# Redesigning a Minibinder for the Molybdopterin Synthase Sulfur Carrier Subunit

The target is the molybdopterin synthase sulfur carrier subunit from Planctomycetia.

Target sequence: MATIFIPAQLRTLTAGIEQLEMDVHNVREVIDQLEQRFPGIRDRLCQQDQISPSLQISIDSVITSRGMIAKIQPNSEVHFIPAIAGG

Starting minibinder: DRRRRRFPLGHYYGPNNGEYYTIYAEEDEDGDRELRVRFDRRRRPPTRRERRRYRRGARRYRRERREILQ

In silico complex, binder last:
């Protein structure tokens, strides 16, 4: 299972939960499962079916620009972090 | 022996007061680069020296990110 870290600015939507474990294979599945559990969080993470331009994603410490299709391996760590210089 | 070079691009505080992270470019022996992040769970505000370093890094970070990711 992958570990999904919730950025602090979104933790009011997750009732203070800082991390979750999920069985997911890409970022789209992460977002779908987050929205199912925390309605409204997709609107903060996405714009028009793409990752919000205010965010970037790291998977296992590597920043990716692949967005929703970025692959996630078992036991990966996924962070949503602010986009630098404009986030 | 393989060598990897790291080029710090900036030190940033996240939305949490205790989140501190470094973004750097890491270059392998073939010259290919990727952006990486390292998290450090601190509970103190940045020092004046750290804040100066963060400001200097933002322009370089934007340039390097564009080159590495696009």
């Amino acid at each position: 299972m992958a570990t999904i870290f919730i950025p602090a600015q979104l933790r009011t939507l997750t009732a203070g939960i800082e991390q979750l474990e999920m069985d997911v294979h890409n970022v789209r599945e992460v977002i779908d499962q987050l929205e199912q559990r925390f309605p409204g969080i997709r609107d903060r993470l996405c714009q028009q079916d793409q990752i919000s331009p205010s965010l970037q994603i790291s998977i296992d410490s590597v920043i990716t620009s692949r967005g929703m299709i970025a692959k996630i391996q078992p036991n990966s760590e996924v962070h949503f972090i602010p986009a630098i210089a404009g986030g | 022996d393989r060598r990897r070079r790291r080029f710090p691009l900036g030190h940033y505080y996240g939305p949490n007061n205790g989140e501190y992270y470094t973004i750097y470019a890491e270059e392998d022996e073939d010259g290919d680069r990727e952006l990486r992040v390292r998290f450090d769970r601190r509970r103190r505000p940045p020092t004046r020296r750290e804040r100066r370093r963060y400001r200097r890094g933002a322009r370089r970070y934007r340039r390097e990110r564009r080159e590495i990711l696009q």

Every structure and every outcome described here was computed, not measured in a laboratory.

## Leu35 to Phe, Arg36 to Phe, Val37 to Ala

The starting design is the first reference. This mutant changes three neighbors on the binder's third strand: leucine 35 to phenylalanine, arginine 36 to phenylalanine and valine 37 to alanine. Leu35 and Val37 pair backbone to backbone with the target's Ile63 and Ser61, and their side chains touch the same residues. Arg36 also lies against Ser61.

The mutant is predicted to bind far more weakly, so the reference stays. The model gives no trustworthy placement for the new side chains. Two bulky rings and a shortened valine may fit this edge poorly, but the three effects can't be separated.

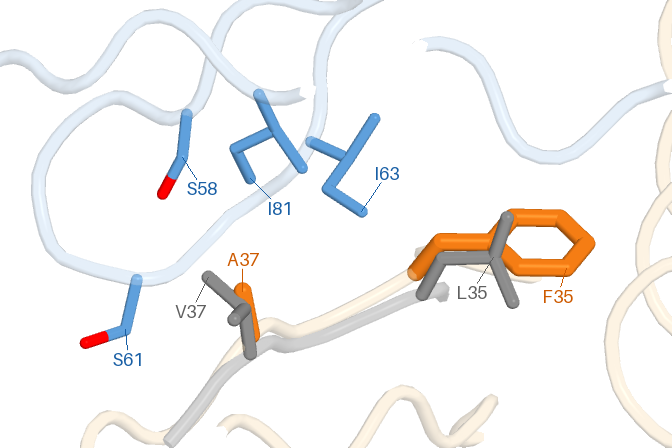
Val37 to Ala and Leu35 to Phe, with old side chains gray, new ones orange and the target's Ser58, Ser61, Ile63 and Ile81 blue. Throughout, dashed lines are the polar contacts of just the one model drawn; the description keeps to bonds found in a majority of the models.

## Arg36 to Glu, Val37 to Ala, Arg62 to Tyr

Here arginine 36 becomes glutamate, valine 37 becomes alanine, and arginine 62, on the helix, becomes tyrosine. In the reference, Arg36 and Val37 meet the target's Ser61, while Arg62 only grazes Ala85.

The predicted effect is strongly negative, and the reference is unchanged. No reliable pose emerges, so the contacts can't say which replacement matters most. Swapping positive Arg36 for a negative residue is one plausible cause.

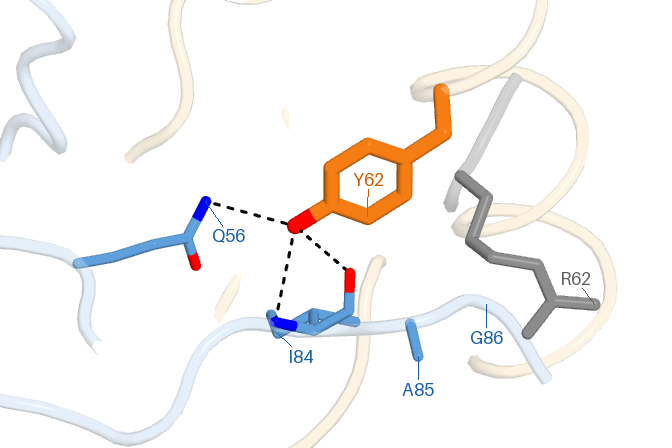
Arg62 to Tyr, shown near the target's Gln56, Ile84, Ala85 and Gly86.

## Glu19 to Trp, Leu35 to Trp, Leu69 to Ala

Glutamate 19 to tryptophan replaces a second-strand residue that forms a salt bridge with the target's Arg11. Leucine 35 to tryptophan alters the contact with Ile63, and leucine 69 to alanine trims a residue near the binder's end that rests on Ser65.

This mutant is computed to be far less favorable than the reference, which is kept. Its placement is too uncertain to read new contacts. Tryptophan has no charge to offer Arg11, which probably contributes.

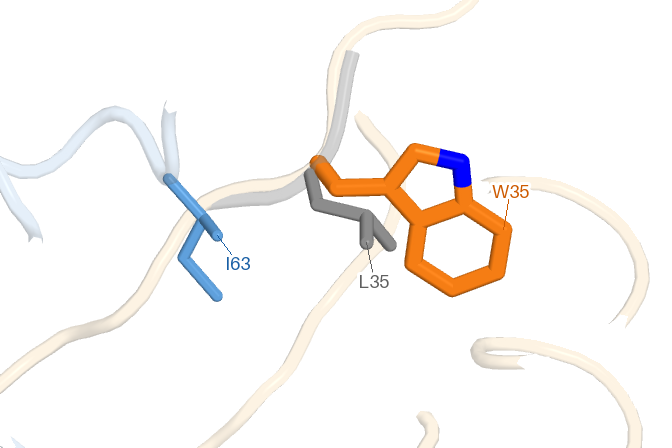
Leu35 to Trp, drawn with the target's Ile63.

## Glu19 to Asp, Glu34 to Leu, Leu69 to Phe

Three positions change: glutamate 19 to aspartate, glutamate 34 to leucine and leucine 69 to phenylalanine. The old residues touch the target's Arg11, Val62 and Ser65, respectively.

Predicted binding is essentially unchanged, and the reference is retained. Asp19 keeps the salt bridge with Arg11, as expected from its matching charge. Leu34 loses lasting contact with the target, while Phe69 spreads over Ile63, Thr64 and Ser65.

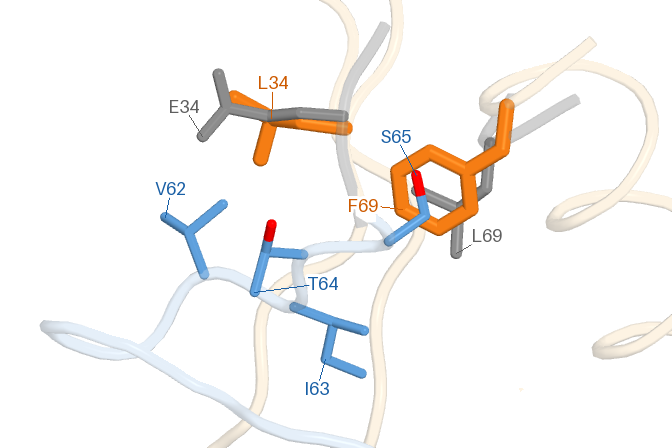
Leu69 to Phe and Glu34 to Leu, beside the target's Val62, Ile63, Thr64 and Ser65.

## Asn16 to Thr, Arg36 to Phe, Val37 to Thr

Asparagine 16 to threonine changes a loop residue that sits on the target's Ala8. On the third strand come arginine 36 to phenylalanine and valine 37 to threonine, both at residues that touch Ser61.

The mutant is expected to bind much more weakly, leaving the reference in place. The new contacts can't be read with confidence. Threonine is close to valine in size but more polar, which may suit the greasy surroundings less well.

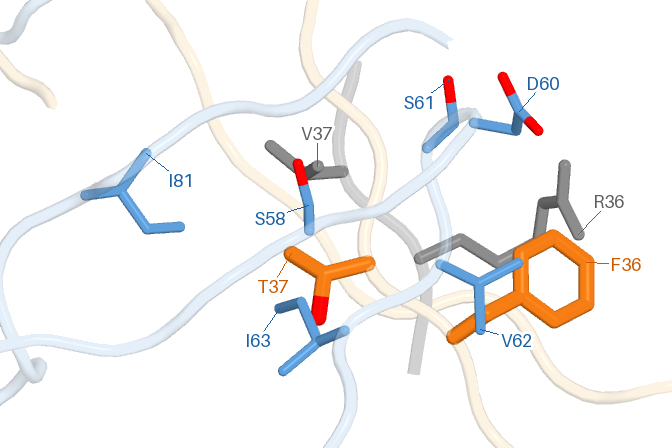
Val37 to Thr and Arg36 to Phe, with the mutant laid onto the earlier design's pose near the target's Ser58, Asp60, Ser61, Val62, Ile63 and Ile81.

## Glu19 to Arg, Phe39 to Thr, Arg41 to Leu

Glutamate 19 to arginine changes the partner of the target's Arg11. Phenylalanine 39 to threonine alters a third-strand residue that covers His79 and Ile81. Arginine 41 to leucine falls in a loop with no lasting target contact.

The mutant is predicted to bind more weakly, though the drop is smaller than the large ones above. The reference remains. The pose is unreliable, but Arg19 would set a positive charge against Arg11, a likely penalty.

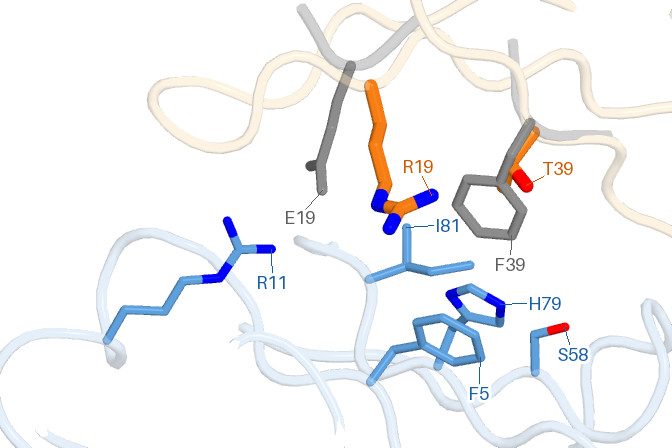
Phe39 to Thr and Glu19 to Arg, with the target's Phe5, Arg11, Ser58, His79 and Ile81.

## Tyr12 to Phe, Asn16 to Gln, Tyr21 to Phe

Tyrosine 12 to phenylalanine and tyrosine 21 to phenylalanine each remove a hydroxyl from a strand residue resting on the target's Ile84. Asparagine 16 to glutamine lengthens the side chain that sits on Ala8.

This mutant is predicted to bind far more tightly, and it becomes the new reference, carrying all three replacements forward. Phe12 still touches Ile84 and Gln16 still touches Ala8, while Phe21 now also reaches Ile81 and Pro82. Elsewhere, Glu19 gains a hydrogen bond to the backbone of Ala8, and Tyr54, on the helix, meets Ile84 and bonds to the backbone of Ala85. Less polar rings probably suit this greasy patch, though the edits arrived together.

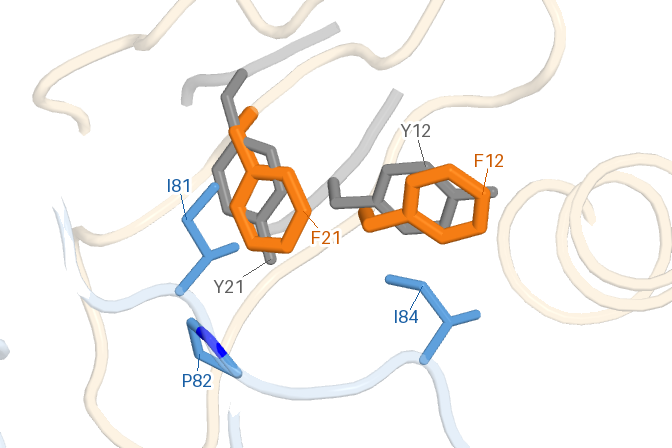
Tyr21 to Phe and Tyr12 to Phe, facing the target's Ile81, Pro82 and Ile84.

## Pro15 to Gly, Phe21 to Tyr, Tyr54 to Ile

Proline 15 to glycine strips a loop side chain that lies on the target's Gln9 and Pro82. Phenylalanine 21 to tyrosine restores the starting hydroxyl, and tyrosine 54 to isoleucine replaces the ring that touches Ile84 and bonds to Ala85's backbone.

The predicted effect is strongly negative, so the reference holds. Tyr21 keeps only Ile84, Ile54 has no lasting target contact, and Gly15 makes only marginal ones. Losing greasy surface and a hydrogen bond together likely accounts for much of the decline.

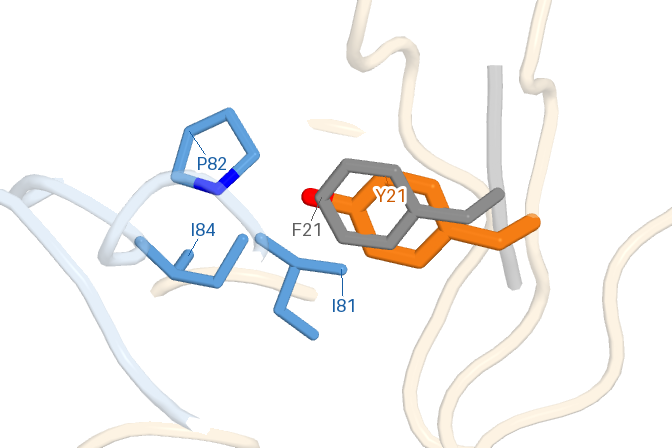
Phe21 to Tyr, against the target's Ile81, Pro82 and Ile84.

## Phe12 to Ile, Val37 to Ala, Arg65 to Ser

Phenylalanine 12 to isoleucine changes the residue on the target's Ile84. Valine 37 to alanine shortens a side chain that now touches Ser61, Ile63 and Ile81. Arginine 65 to serine, on the helix, replaces a hydrogen-bonding partner of Gln56.

The mutant is computed to be much less favorable, and the reference survives. No dependable pose is available. All three new side chains are smaller, so lost reach is a reasonable guess.

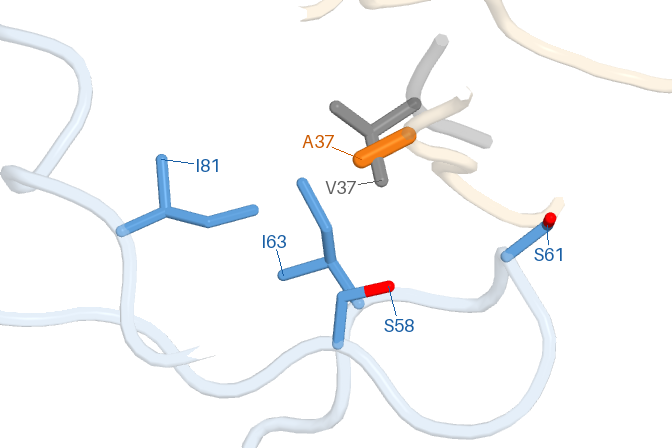
Val37 to Ala, beside the target's Ser58, Ser61, Ile63 and Ile81.

## Glu19 to Trp, Phe21 to Met

Both replacements lie on the second strand. Glutamate 19 to tryptophan affects the salt bridge with the target's Arg11 and the contacts with Ala8. Phenylalanine 21 to methionine affects contacts with Ile81, Pro82 and Ile84.

Predicted binding is far weaker, and the reference stays. Trp19 finds no lasting target contact, and Met21 keeps only Ile81. Pro15, Val37 and Tyr54 also lose contacts. The missing negative charge opposite Arg11 is a likely factor.

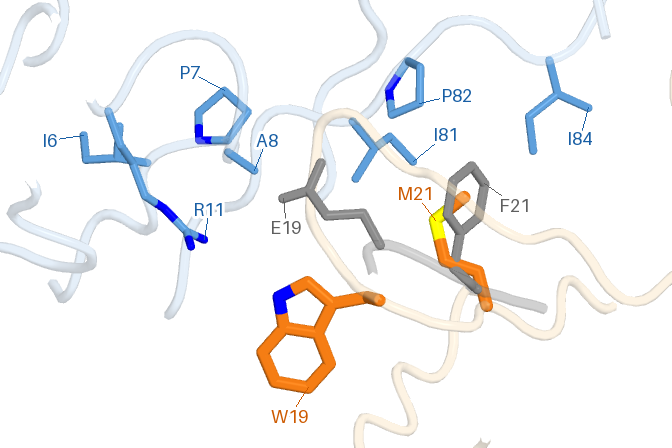
Phe21 to Met and Glu19 to Trp, near the target's Ile6, Pro7, Ala8, Arg11, Ile81, Pro82 and Ile84.

## Arg36 to Val, Phe39 to His, Ala58 to Ile

Arginine 36 to valine changes a residue lying on the target's Ser61 and Val62. Phenylalanine 39 to histidine changes the ring over His79 and Ile81. Alanine 58 to isoleucine adds bulk on the helix, where only light contact with Ile84 and Ala85 exists.

This mutant is expected to bind far more weakly and is not carried forward. Its contacts can't be placed with confidence. Histidine is more polar than phenylalanine, perhaps a poorer match for Ile81.

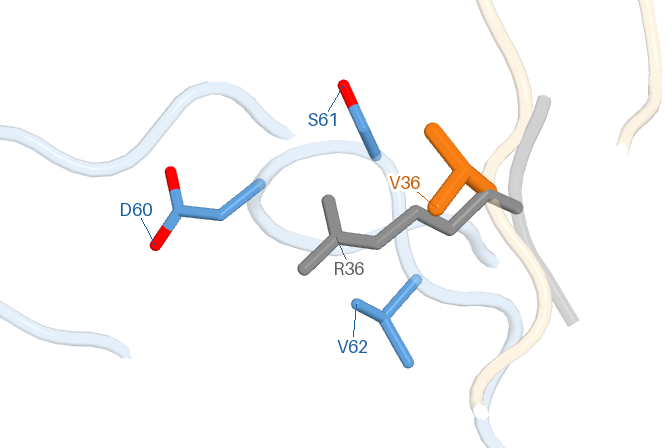
Arg36 to Val, alongside the target's Asp60, Ser61 and Val62.

## Gln16 to Arg, Glu19 to Ser

Glutamine 16 to arginine puts a positive charge in the loop near the target's Ala8. Glutamate 19 to serine replaces the residue that pairs with Arg11 and bonds to Ala8's backbone.

The predicted effect is strongly negative, and the reference is kept. Neither new side chain holds a lasting target contact. Phe21 loses Ile81, and Tyr54 loses both Ile84 and its hydrogen bond to Ala85's backbone. Removing the charge that balances Arg11 probably hurts.

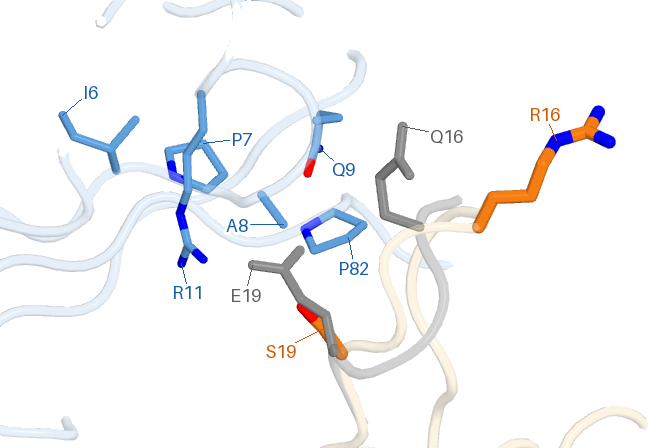
Glu19 to Ser and Gln16 to Arg, around the target's Ile6, Pro7, Ala8, Gln9, Arg11 and Pro82.

## Tyr61 to Asn, Arg62 to Tyr

On the helix, tyrosine 61 to asparagine replaces a ring that touches the target's Ile84 and hydrogen-bonds to Gln56. Its neighbor, arginine 62 to tyrosine, sits lightly beside Ala85 and Gly86.

The mutant is predicted to bind far more weakly, leaving the reference unchanged. Tyr62 settles more firmly on Ala85 and Gly86, and other residues gain contacts too, but Asn61 touches nothing lastingly and Glu19 loses its salt bridge with Arg11. The small, polar asparagine likely can't replace tyrosine's greasy surface.

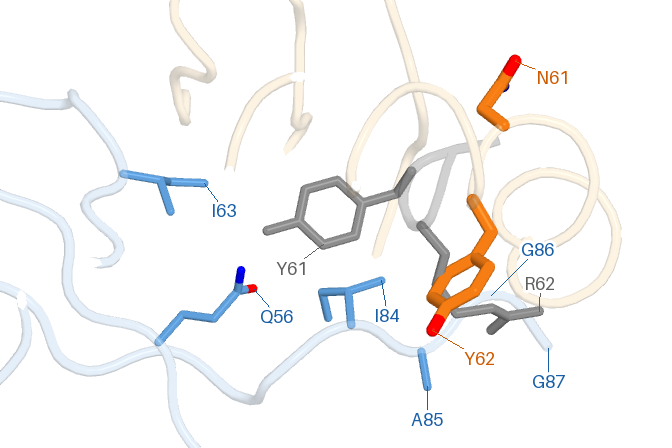
Arg62 to Tyr and Tyr61 to Asn, with the target's Gln56, Ile63, Ile84, Ala85, Gly86 and Gly87.

## Pro15 to Gln, Gln16 to Asp, Phe21 to Tyr

Two loop replacements, proline 15 to glutamine and glutamine 16 to aspartate, join phenylalanine 21 to tyrosine. The old residues touch the target's Gln9 and Pro82, Ala8, and the Ile81, Pro82 and Ile84 patch, respectively.

Predicted binding falls sharply, and the reference remains. Gln15 makes no lasting contact, Asp16 only brushes Gln9, and Tyr21 has just light contact with Pro82 and Ile84. Asn17 newly meets Ala8. Added polarity beside a greasy patch is a likely part of the problem.

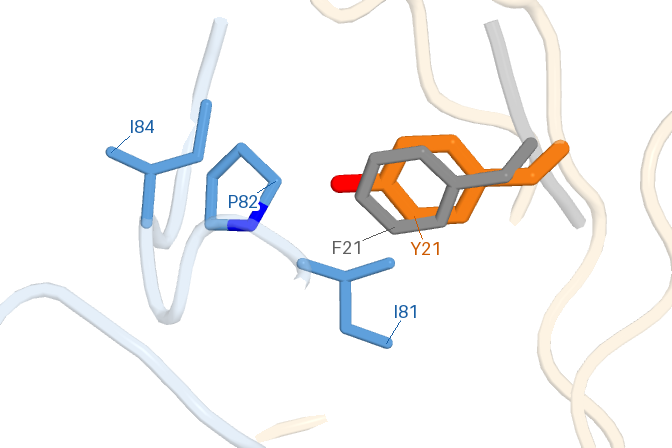
Phe21 to Tyr, seen with the target's Ile81, Pro82 and Ile84.

## Glu19 to Lys, Ile23 to Val, Arg36 to Gln

Glutamate 19 to lysine changes the partner of the target's Arg11. Isoleucine 23 to valine trims a second-strand residue that touches Ile63 and Ile84, and arginine 36 to glutamine alters the contact with Ser61 and Val62.

The mutant is computed to be much less favorable, so the reference stands. The pose is too unsure to interpret closely. Lysine facing Arg11 would pair like charges, a probable cost.

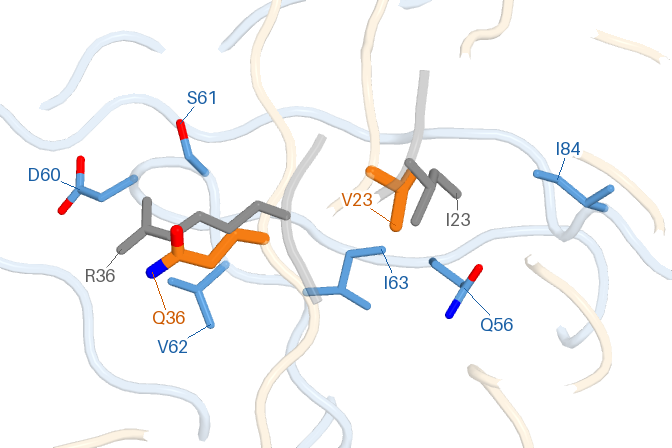
Arg36 to Gln and Ile23 to Val, near the target's Gln56, Asp60, Ser61, Val62, Ile63 and Ile84.

## Gln16 to Asn, Glu64 to Ala

Glutamine 16 to asparagine returns the loop residue on the target's Ala8 to its starting identity. Glutamate 64 to alanine changes a helix residue with no lasting target contact.

This mutant is predicted to bind more tightly and becomes the reference, with both replacements carried forward. Neither new side chain holds a lasting target contact, and Glu19 loses its hydrogen bond to Ala8's backbone. The contacts therefore don't explain the gain.

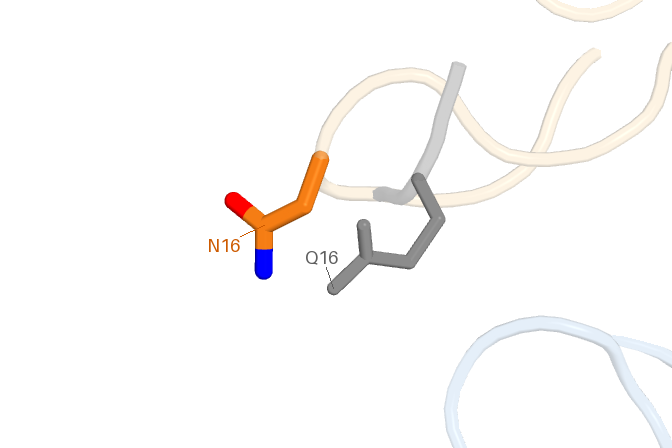
Gln16 to Asn, with the old binder laid onto the new pose and no target residue close enough to be drawn.

## Phe12 to Trp, Ile23 to Asp, Leu69 to Gly

Phenylalanine 12 to tryptophan enlarges the ring on the target's Ile84. Isoleucine 23 to aspartate changes a residue between Ile63 and Ile84, and leucine 69 to glycine removes the side chain on Ser65.

Predicted binding is far weaker, and the reference is unchanged. No pose can be trusted here. Placing a charged aspartate among isoleucines is the most obvious chemical mismatch.

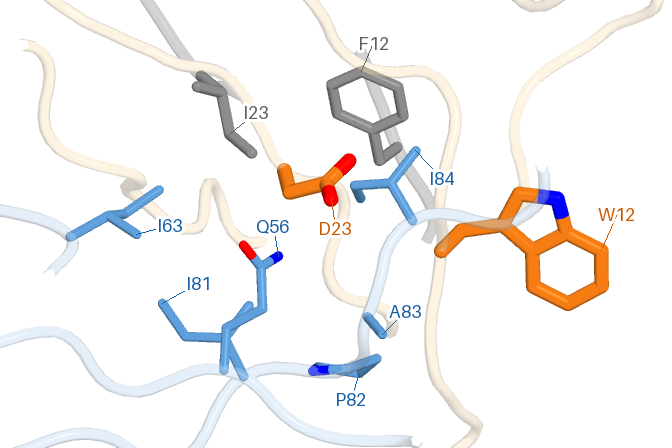
Ile23 to Asp and Phe12 to Trp, with the mutant laid onto the earlier design's pose near the target's Gln56, Ile63, Ile81, Pro82, Ala83 and Ile84.

## Val37 to Ser, Arg43 to Tyr, Ala58 to Lys

Valine 37 to serine changes the side chain on the target's Ser61, Ile63 and Ile81. Arginine 43 to tyrosine lies in a loop just grazing Ala8, and alanine 58 to lysine sits on the helix by Ile84, Ala85 and Gly86.

The predicted effect is strongly negative, and the reference is kept. Ser37 retains the backbone pairing with Ser61 and gains a hydrogen bond to Ser58, but loses Ile81. Lys58 touches Ile84, while Ile23 and Tyr54 lose it. Serine's smaller, more polar side chain probably covers the greasy surface less well.

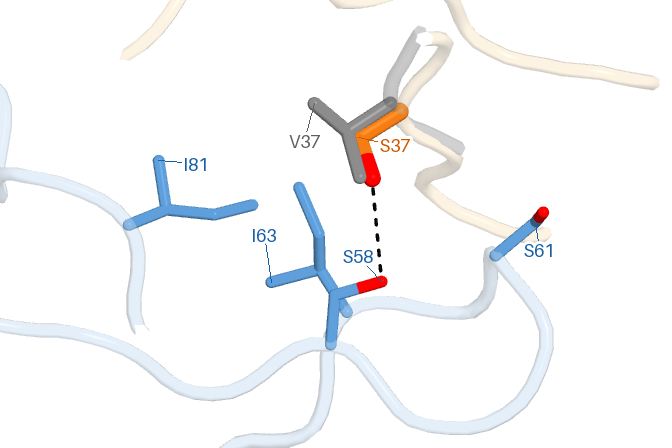
Val37 to Ser, with the target's Ser58, Ser61, Ile63 and Ile81.

## The final design

The overall best is the mutant with asparagine 16 and alanine 64. It differs from the start by Phe12, Phe21 and Ala64, and is predicted to bind far more tightly than that design.

Final sequence: DRRRRRFPLGHFYGPNNGEYFTIYAEEDEDGDRELRVRFDRRRRPPTRRERRRYRRGARRYRRARREILQ

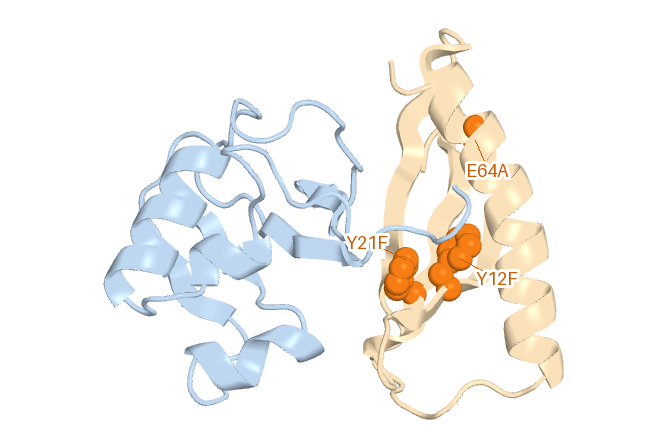
The whole final complex, with the target pale blue, the binder pale orange and the side chains that differ from the start as orange spheres.

## What this target wants from a binder

The predictions favor a greasy, well-filled surface against the target's Ile63, Ile81, Pro82 and Ile84. Phenylalanine looks best at positions 12 and 21, with isoleucine at 23, leucine at 35, valine at 37 and phenylalanine at 39. Smaller or more polar replacements there appear only in weaker mutants, as do the larger rings tried at 12 and 35. Every one came with other edits, so the individual costs remain uncertain.

Position 19 needs a negative charge facing Arg11. Aspartate keeps the salt bridge without a predicted loss, whereas positive or uncharged replacements occur only in weaker mutants.

On the helix, the models favor tyrosine at 54 and 61, which combine ring contacts with hydrogen bonds, and arginine at 65 to reach Gln56. Arginine also looks worth keeping at 36 and 62, where the final model shows hydrogen bonds to the backbones of Asp60 and Gly86. Proline 15 is best left on Pro82.

Other places seem more forgiving: both asparagine and glutamine at 16 occur in improved designs, and leucine at 34 and phenylalanine at 69 appear together without a predicted loss. What to avoid, above all, is a positive charge opposite Arg11, or polar and undersized side chains against the isoleucine patch.